# Design review: a nanobody against an Alicyclobacillus YqzG/YhdC family protein

Target, an Alicyclobacillus YqzG/YhdC family protein or one domain of it: MGGAGPGRTPGPRDPGPRSAASRPRRPAQRPYAKPEPAYAPWGRMAMRIVQNRYPNAAIVDYLHVGRRNLSATQAQETFKLWLRQGKQEFGVYVTITFNPKTQRVLRTDLRRTAR

Starting nanobody, numbered sequentially along the chain: QVQLVESGGGLVQAGGSLRLSCAVSGRTSDTHANGWFRQAPGKEREFVATILTDVGFPLYADSVKGRFTISRDTAKNMVFLQMNSLKIEDTALYYCAVREVPPGSGRFSLYRYDYWGQGTQVTVSS

In silico complex, binder last:
Amino acid sequence: MGGAGPGRTPGPRDPGPRSAASRPRRPAQRPYAKPEPAYAPWGRMAMRIVQNRYPNAAIVDYLHVGRRNLSATQAQETFKLWLRQGKQEFGVYVTITFNPKTQRVLRTDLRRTAR
Amino acid sequence: QVQLVESGGGLVQAGGSLRLSCAVSGRTSDTHANGWFRQAPGKEREFVATILTDVGFPLYADSVKGRFTISRDTAKNMVFLQMNSLKIEDTALYYCAVREVPPGSGRFSLYRYDYWGQGTQVTVSS
């Protein structure tokens, strides 16, 4: 079945925007290209978190559930990932809580679901 | 509405490389995923790789992980599959596919794609 792609080793914590290893900023908008959505760096982080947590499972699809703004210093992005491990399939909700001013990750929460 | 044209297939020796291209025309703002699939004679079509367009994240079948790389040129609306260290079992008709609109509630699947190309043949010889 499908699986996680080769490439960068994901980590549970993204460094600040000045680090070479940090989440890349979106490129400046061009006439022929659309900018990535604001949730995209968090979505990539969610993929890496799940790959690290479930190394024997394959991510087979995903959904950006949405963003919640809790305060000026706390926001949440939630993703639902669908995984396949052998004969089993299951979902994982990944909620990333971060400071939207600094883009620093404050907490990540995973919740497994059958649906 | 969406049209897909694959190119870059051919005959290559085992251990060699090929790069497949897929030109995607028509409405692309609703694209959720770009994928590559393959079908060998007498076998079911199987998933090879996908790139999730909103996050730019690639996903691969276990059989190609580490050997194949999917990528996308959004300015040219092109999708590529770089295939390295090719094996005889990689011989197949390779299809480019597009999934529009994000999945709704319910079960997700890498095999639910809305538009498909006609395929480009890859033949790996010993």

All structures and outcomes here are computed predictions, and none of these binders was made or assayed.

## Round 1: Val55→Lys

In the starting design, the first reference, binder Val55 in CDR2 rested against target Ala40, Gly43 and Tyr62 and made a backbone hydrogen bond to Arg44. With lysine there, the design ranked far worse and could not be placed reliably on the target. A long, charged side chain probably did not suit this largely nonpolar site.

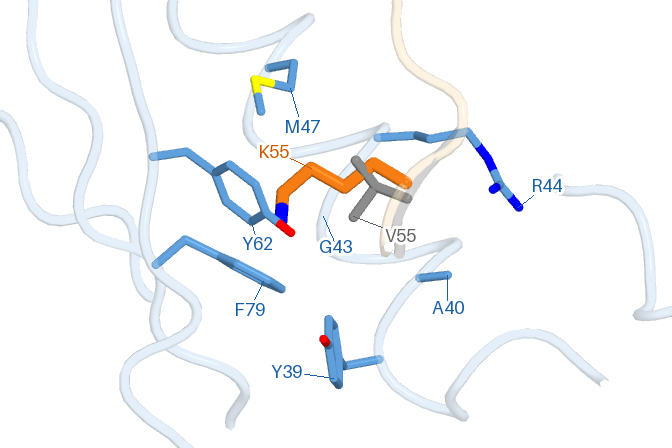
Val55→Lys overlaid on the earlier pose, with the old side chain gray, the new one orange, and target residues including Ala40, Gly43 and Tyr62 blue. Throughout, dashed lines are the polar contacts of just the one model drawn; the text follows the consensus of the predictions, so the two can differ.

## Round 2: Val55→Ser

The same binder valine, beside target Ala40, Gly43 and Tyr62, became a small, polar serine. This variant ranked far worse than the reference. No dependable binding arrangement emerged, perhaps because serine offered less nonpolar surface and brought a hydroxyl that is costly to bury without a partner.

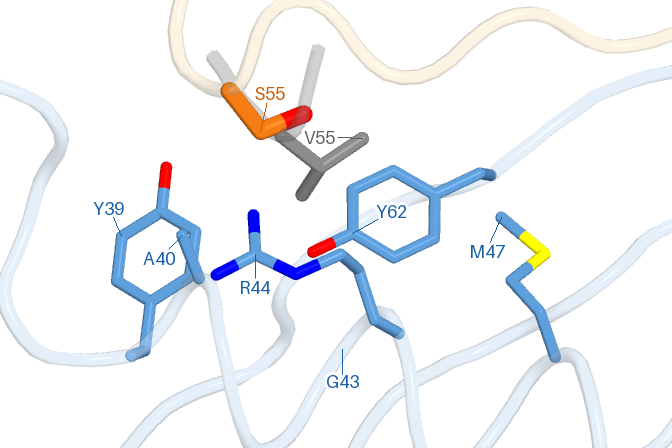
Val55→Ser among target Tyr39, Ala40, Gly43, Arg44, Met47 and Tyr62.

## Round 3: Leu59→His/Tyr111→Phe

Binder Leu59 in CDR2 lay against target Ile59, while binder Tyr111 in CDR3 only grazed target Arg84. Changing them to histidine and phenylalanine gave a design that ranked far worse. Its position on the target was uncertain. A polar ring may have spoiled the leucine's hydrophobic contact, but that effect could not be separated from the loss of the tyrosine hydroxyl.

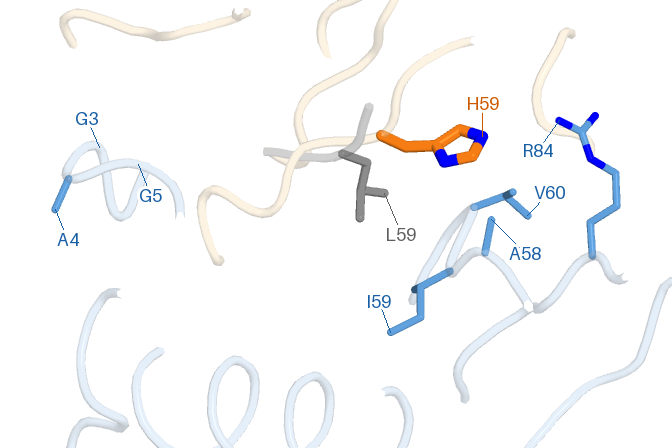
Leu59→His with nearby target residues, including Ala58, Ile59, Val60 and Arg84.

## Round 4: Phe108→Arg

Arginine replaced binder Phe108, a CDR3 residue touching target Asp61, Tyr62, Leu63, Lys80 and Trp82. The design ranked about the same, and the reference was kept.

Arg108 only brushed target Val60 and Glu89, but the binder shifted and its Pro103 met target Tyr62. The new contact may have offset those lost, and the aromatic ring appeared less essential than its many neighbors suggested.

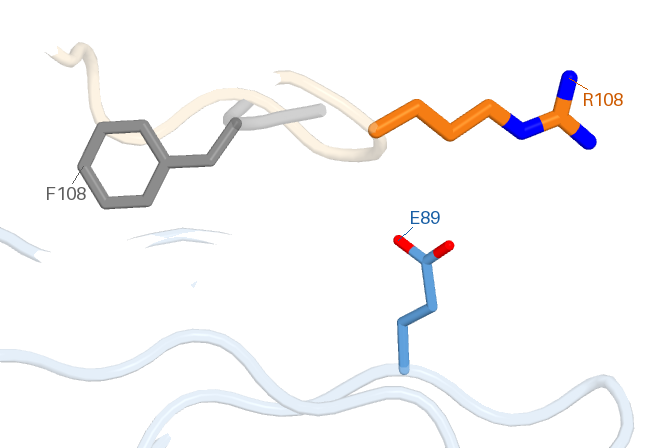
Phe108→Arg near target Glu89, with the old binder superimposed on the new pose.

## Round 5: Val55→Phe

This mutation put an aromatic ring where binder Val55 met target Ala40, Gly43 and Tyr62. It ranked worse than the reference.

Phe55 kept the valine's contacts and also reached target Tyr39 and Met47. The binder moved, however: its His32 gained a hydrogen bond to target Asp61, while its Asp54 stopped packing against target Tyr62. The ring was probably too bulky to fit without disturbing its neighbors.

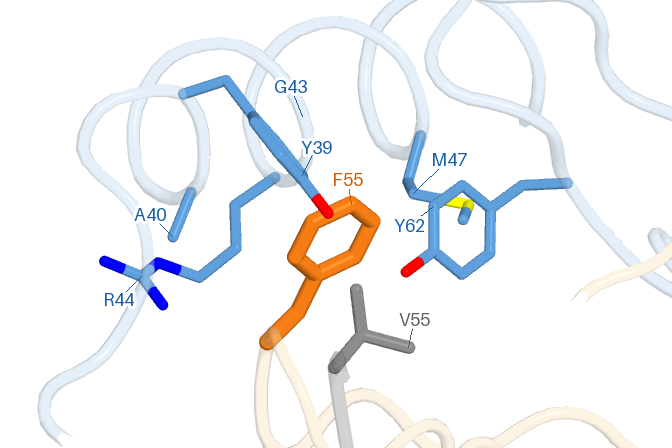
Val55→Phe beside target Tyr39, Ala40, Gly43, Arg44, Met47 and Tyr62.

## Round 6: Asp54→Glu/Phe57→Leu

Two CDR2 residues changed together. Binder Asp54 had touched target Pro37 and hydrogen-bonded to Tyr39 and Tyr62, and binder Phe57 had lain along the target's helical residues Arg44, Met47 and Gln51. The pair ranked far worse, leaving no trustworthy model of the complex. The longer acid may have misplaced its hydrogen bonds, or leucine may have covered the helix less well.

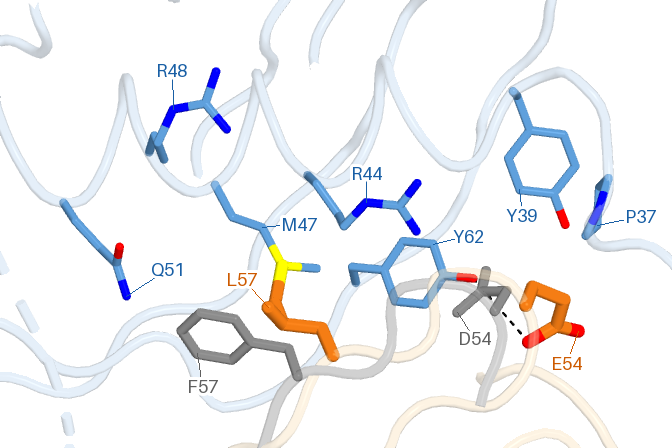
Asp54→Glu/Phe57→Leu with target residues including Pro37, Tyr39, Arg44, Met47, Gln51 and Tyr62.

## Round 7: Leu52→Glu

Binder Leu52 in CDR2, which leaned on target Tyr62, became glutamate. The result ranked far worse, and its placement was unresolved. A likely reason was the cost of stripping water from a carboxylate to set it against an aromatic ring.

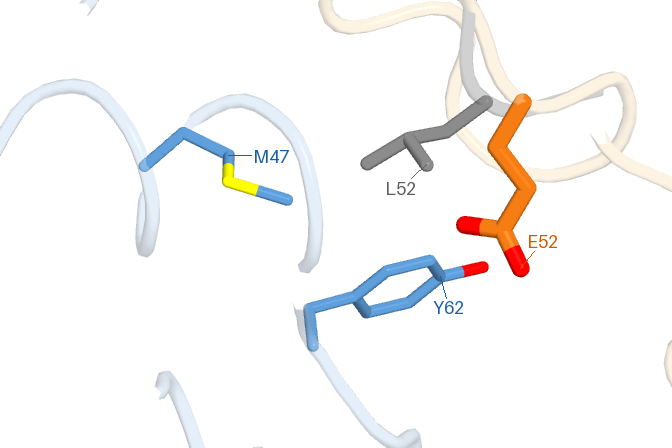
Leu52→Glu overlaid on the earlier pose, next to target Met47 and Tyr62.

## Round 8: Gly104→Leu/Arg112→Glu

Neither Gly104 nor Arg112, both in the binder's CDR3, had a persistent contact with the target. With leucine and glutamate in their places, the design ranked better and became the reference.

The new residues made no stable contact either, but the binder settled differently. Its His32 gained a hydrogen bond to target Asp61, its Asp54 lost both packing and hydrogen bonding with target Tyr62, and its Val55 left target Ala40. These contacts did not readily explain the gain. Altered loop shape or charge might have contributed, and neither mutation could be credited alone.

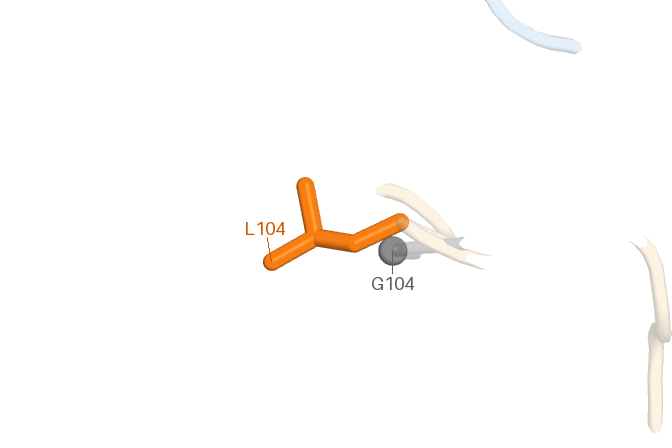
Gly104→Leu, with no target residue near enough to be shown.

## Round 9: Val55→Ala

In the new reference, binder Val55 touched target Tyr39, Gly43 and Tyr62 and retained its backbone hydrogen bond to Arg44. Trimmed to alanine, it gave a design that ranked far worse and had no convincing pose. Since alanine is also nonpolar, the result suggested that the site needed filling as well as hydrophobic character.

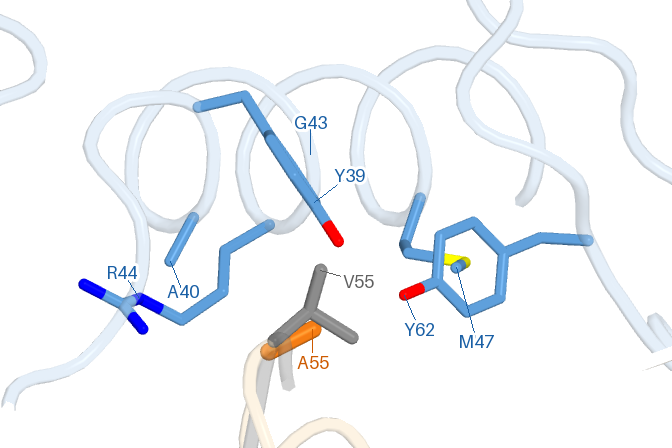
Val55→Ala overlaid on the earlier pose, among target residues including Tyr39, Gly43, Arg44 and Tyr62.

## Round 10: Val55→Ser/Pro103→Leu

Serine replaced binder Val55 beside target Tyr39, Gly43 and Tyr62, and leucine replaced CDR3 Pro103, which rested on target Asp61. This combination ranked far worse. The complex was too uncertain to read contacts from. Serine alone had been enough for such a drop in round 2, so little could be inferred about the proline.

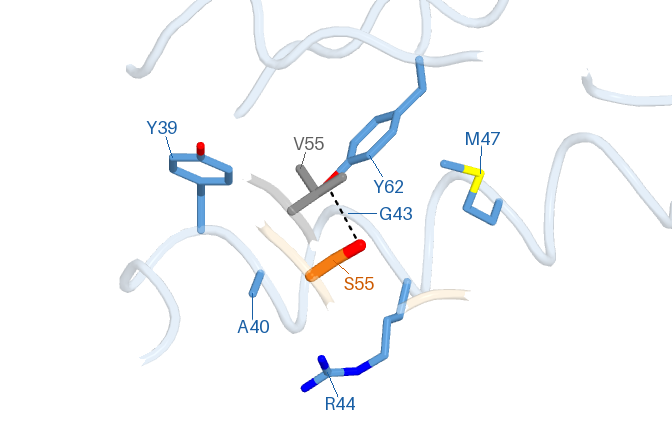
Val55→Ser surrounded by target Tyr39, Ala40, Gly43, Arg44, Met47 and Tyr62.

## Round 11: Leu52→Ile/Phe108→Tyr

Binder Leu52 touched target Met47 and Tyr62, and binder Phe108 touched target Asp61 and Trp82. Each was exchanged for a close chemical relative, and the design ranked far worse.

Ile52 kept target Tyr62 but lost Met47. Tyr108 kept both partners, adding target Lys80 and a backbone hydrogen bond to Trp82. Binder His32 gained a hydrogen bond to the target's Tyr62 backbone, and binder Phe47 reached target Val60. Binder Val55 traded target Gly43 for Ala40, while binder Phe57 lost target Gln51. Poorer CDR2 seating on the helix may have outweighed the gains, though neither mutation was tried alone.

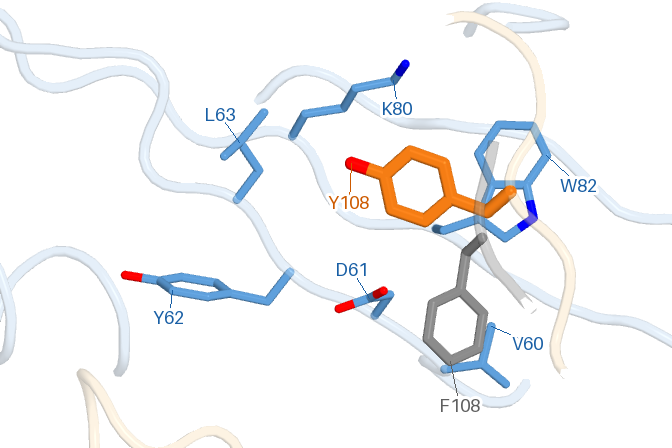
Phe108→Tyr with target Val60, Asp61, Tyr62, Leu63, Lys80 and Trp82.

## Round 12: His32→Leu/Asp54→Thr

Binder His32 in CDR1 hydrogen-bonded to target Asp61 and touched Tyr62, while binder Asp54 touched target Pro37 and hydrogen-bonded to Tyr39. Carrying leucine and threonine instead, the variant ranked far worse and found no reliable placement. Leucine's side chain cannot hydrogen-bond, and threonine lacks aspartate's reach and charge, so either mutation could have removed a useful polar contact.

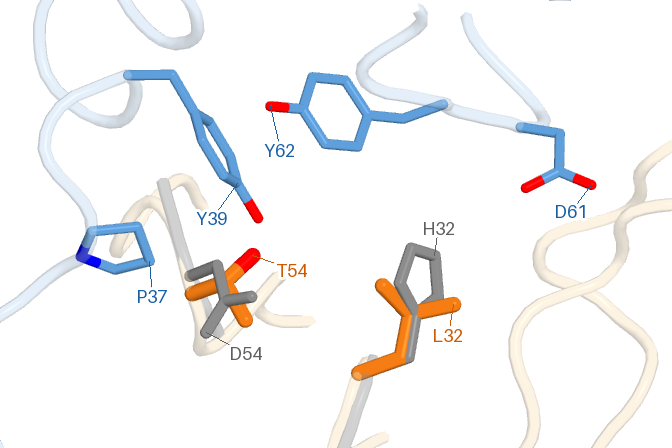
His32→Leu/Asp54→Thr near target Pro37, Tyr39, Asp61 and Tyr62.

## Round 13: Leu59→Phe

Phenylalanine took the place of binder Leu59, which lay against Ile59 and Val60 on a target strand. The design ranked far worse, with its binding geometry left unclear. Because the side chain remained hydrophobic, size or shape was the likelier problem.

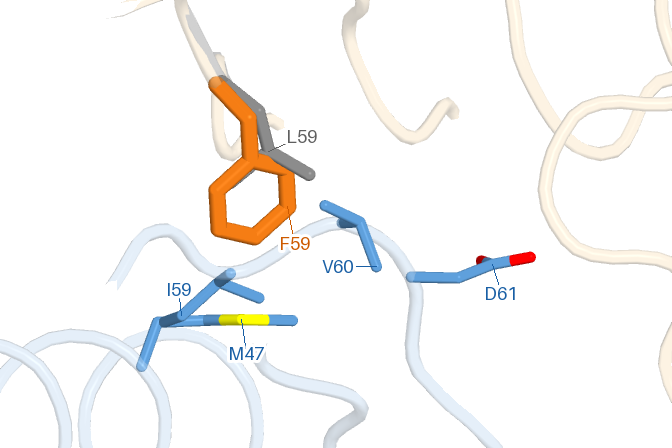
Leu59→Phe overlaid on the earlier pose, beside target Met47, Ile59, Val60 and Asp61.

## Round 14: Phe108→Arg

The mutation from round 4 recurred on the reference carrying Leu104 and Glu112, where binder Phe108 touched target Asp61 and Trp82. This time it ranked better and was carried forward.

Arg108 had no lasting contact with the target, but binder Pro102 now met target Leu63 and binder Pro103 met target Trp82. Removing the ring may have let the prolines settle onto this nonpolar surface, with arginine tolerating exposure to water. The contrast with round 4 suggested that the benefit depended on the rest of CDR3.

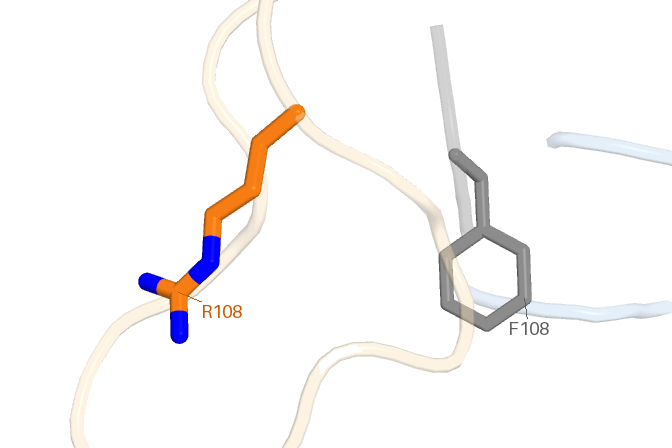
Phe108→Arg with the old binder superimposed on the new pose and no target residue close enough to draw.

## Round 15: Val55→Ile

Binder Val55, still against target Tyr39, Gly43 and Tyr62, was extended by one carbon to isoleucine. The variant ranked better and took over as the reference.

Ile55 preserved those contacts and the backbone hydrogen bond to target Arg44, and added target Ala40 and Met47. Phenylalanine had reached the same residues in round 5 but shifted the binder. Isoleucine probably filled the available space while keeping valine's branched shape.

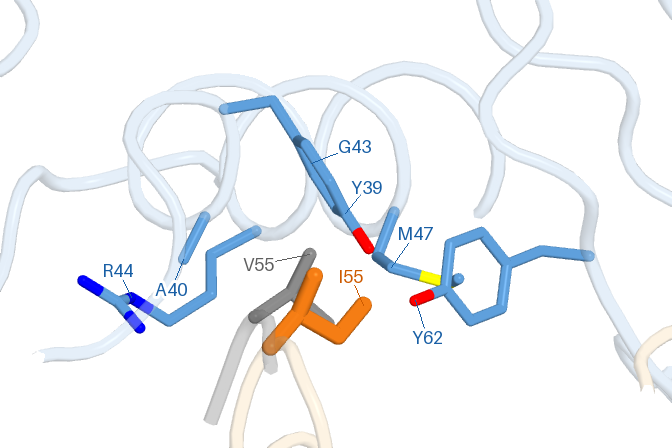
Val55→Ile among target Tyr39, Ala40, Gly43, Arg44, Met47 and Tyr62.

## Round 16: Gly106→Arg

Binder Gly106 in CDR3 made only glancing contact with target Arg115. With arginine substituted, the design ranked far worse.

Arg106 found no consistent partner, and the binder's prolines came away, Pro102 from target Leu63 and Pro103 from target Asp61 and Trp82. The loop may have needed a backbone conformation that favors glycine, although repulsion from target Arg115 was also possible.

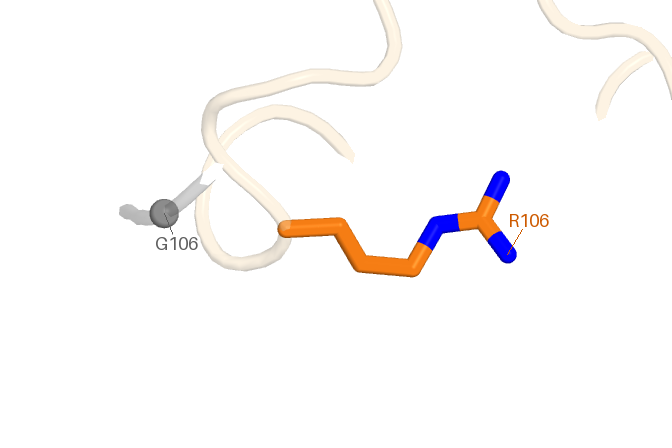
Gly106→Arg with the old binder superimposed on the new pose and no target residue within drawing range.

## Round 17: Pro102→Gly

Glycine replaced binder Pro102, the CDR3 residue resting on target Leu63. This ranked far worse than the reference. Gly102 held no stable contact, the binder shifted, and its Pro103 lost target Asp61 and Trp82. Pro102 had probably both supplied a packing surface and stiffened the loop that positioned its neighbor.

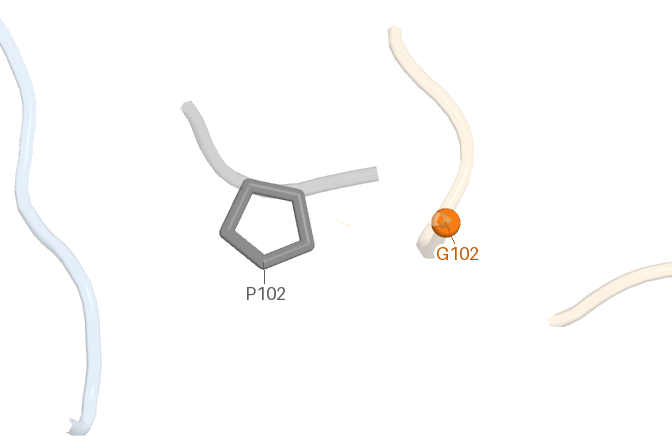
Pro102→Gly with the old binder superimposed on the new pose and no target residue near enough to appear.

## The best design

The round 15 design was best overall, carrying Val55→Ile/Gly104→Leu/Phe108→Arg/Arg112→Glu. It ranked far better than the starting nanobody, and its interface was predicted with confidence.

Final sequence: QVQLVESGGGLVQAGGSLRLSCAVSGRTSDTHANGWFRQAPGKEREFVATILTDIGFPLYADSVKGRFTISRDTAKNMVFLQMNSLKIEDTALYYCAVREVPPLSGRRSLYEYDYWGQGTQVTVSS

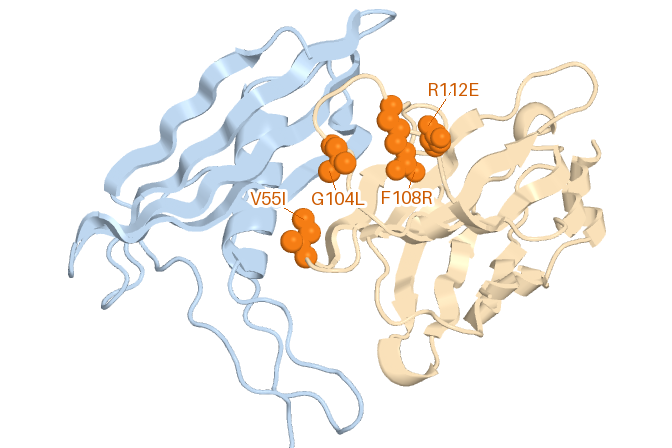
The whole final complex, with the target pale blue, the binder pale orange, and side chains that differ from the start as orange spheres.

## What this target wants from a binder

The predictions favored a closely fitted, mostly hydrophobic CDR2 against the target's helix and neighboring strand. Binder position 55, between target Tyr39, Ala40, Gly43, Met47 and Tyr62, called for a medium, branched, nonpolar side chain, with isoleucine ahead of valine. Around it, the favored design kept binder Leu52 on target Met47 and Tyr62, binder Phe57 along the helix, and binder Leu59 on target Ile59 and Val60.

Its polar contacts joined binder Asp54 to target Tyr39, and binder His32 and Arg99 to target Asp61, the arginine through a salt bridge. Binder Leu110 and Tyr111 covered target Val60. Evidence here was thinner: binder His32, Asp54, Phe57 and Tyr111 changed only in pairs, and Arg99 and Leu110 never changed.

In CDR3, the predictions favored rigid Pro102 and Pro103 against target Leu63, Asp61 and Trp82, with glycine retained at binder position 106. Binder Leu104 and Glu112 helped as a pair, and Arg108 helped once they were present, all apparently indirectly.

The predictions argued against small, polar, charged or aromatic residues at binder position 55, an acid at 52, a bulky ring at 59, and mutations that pull the CDR3 prolines off the target.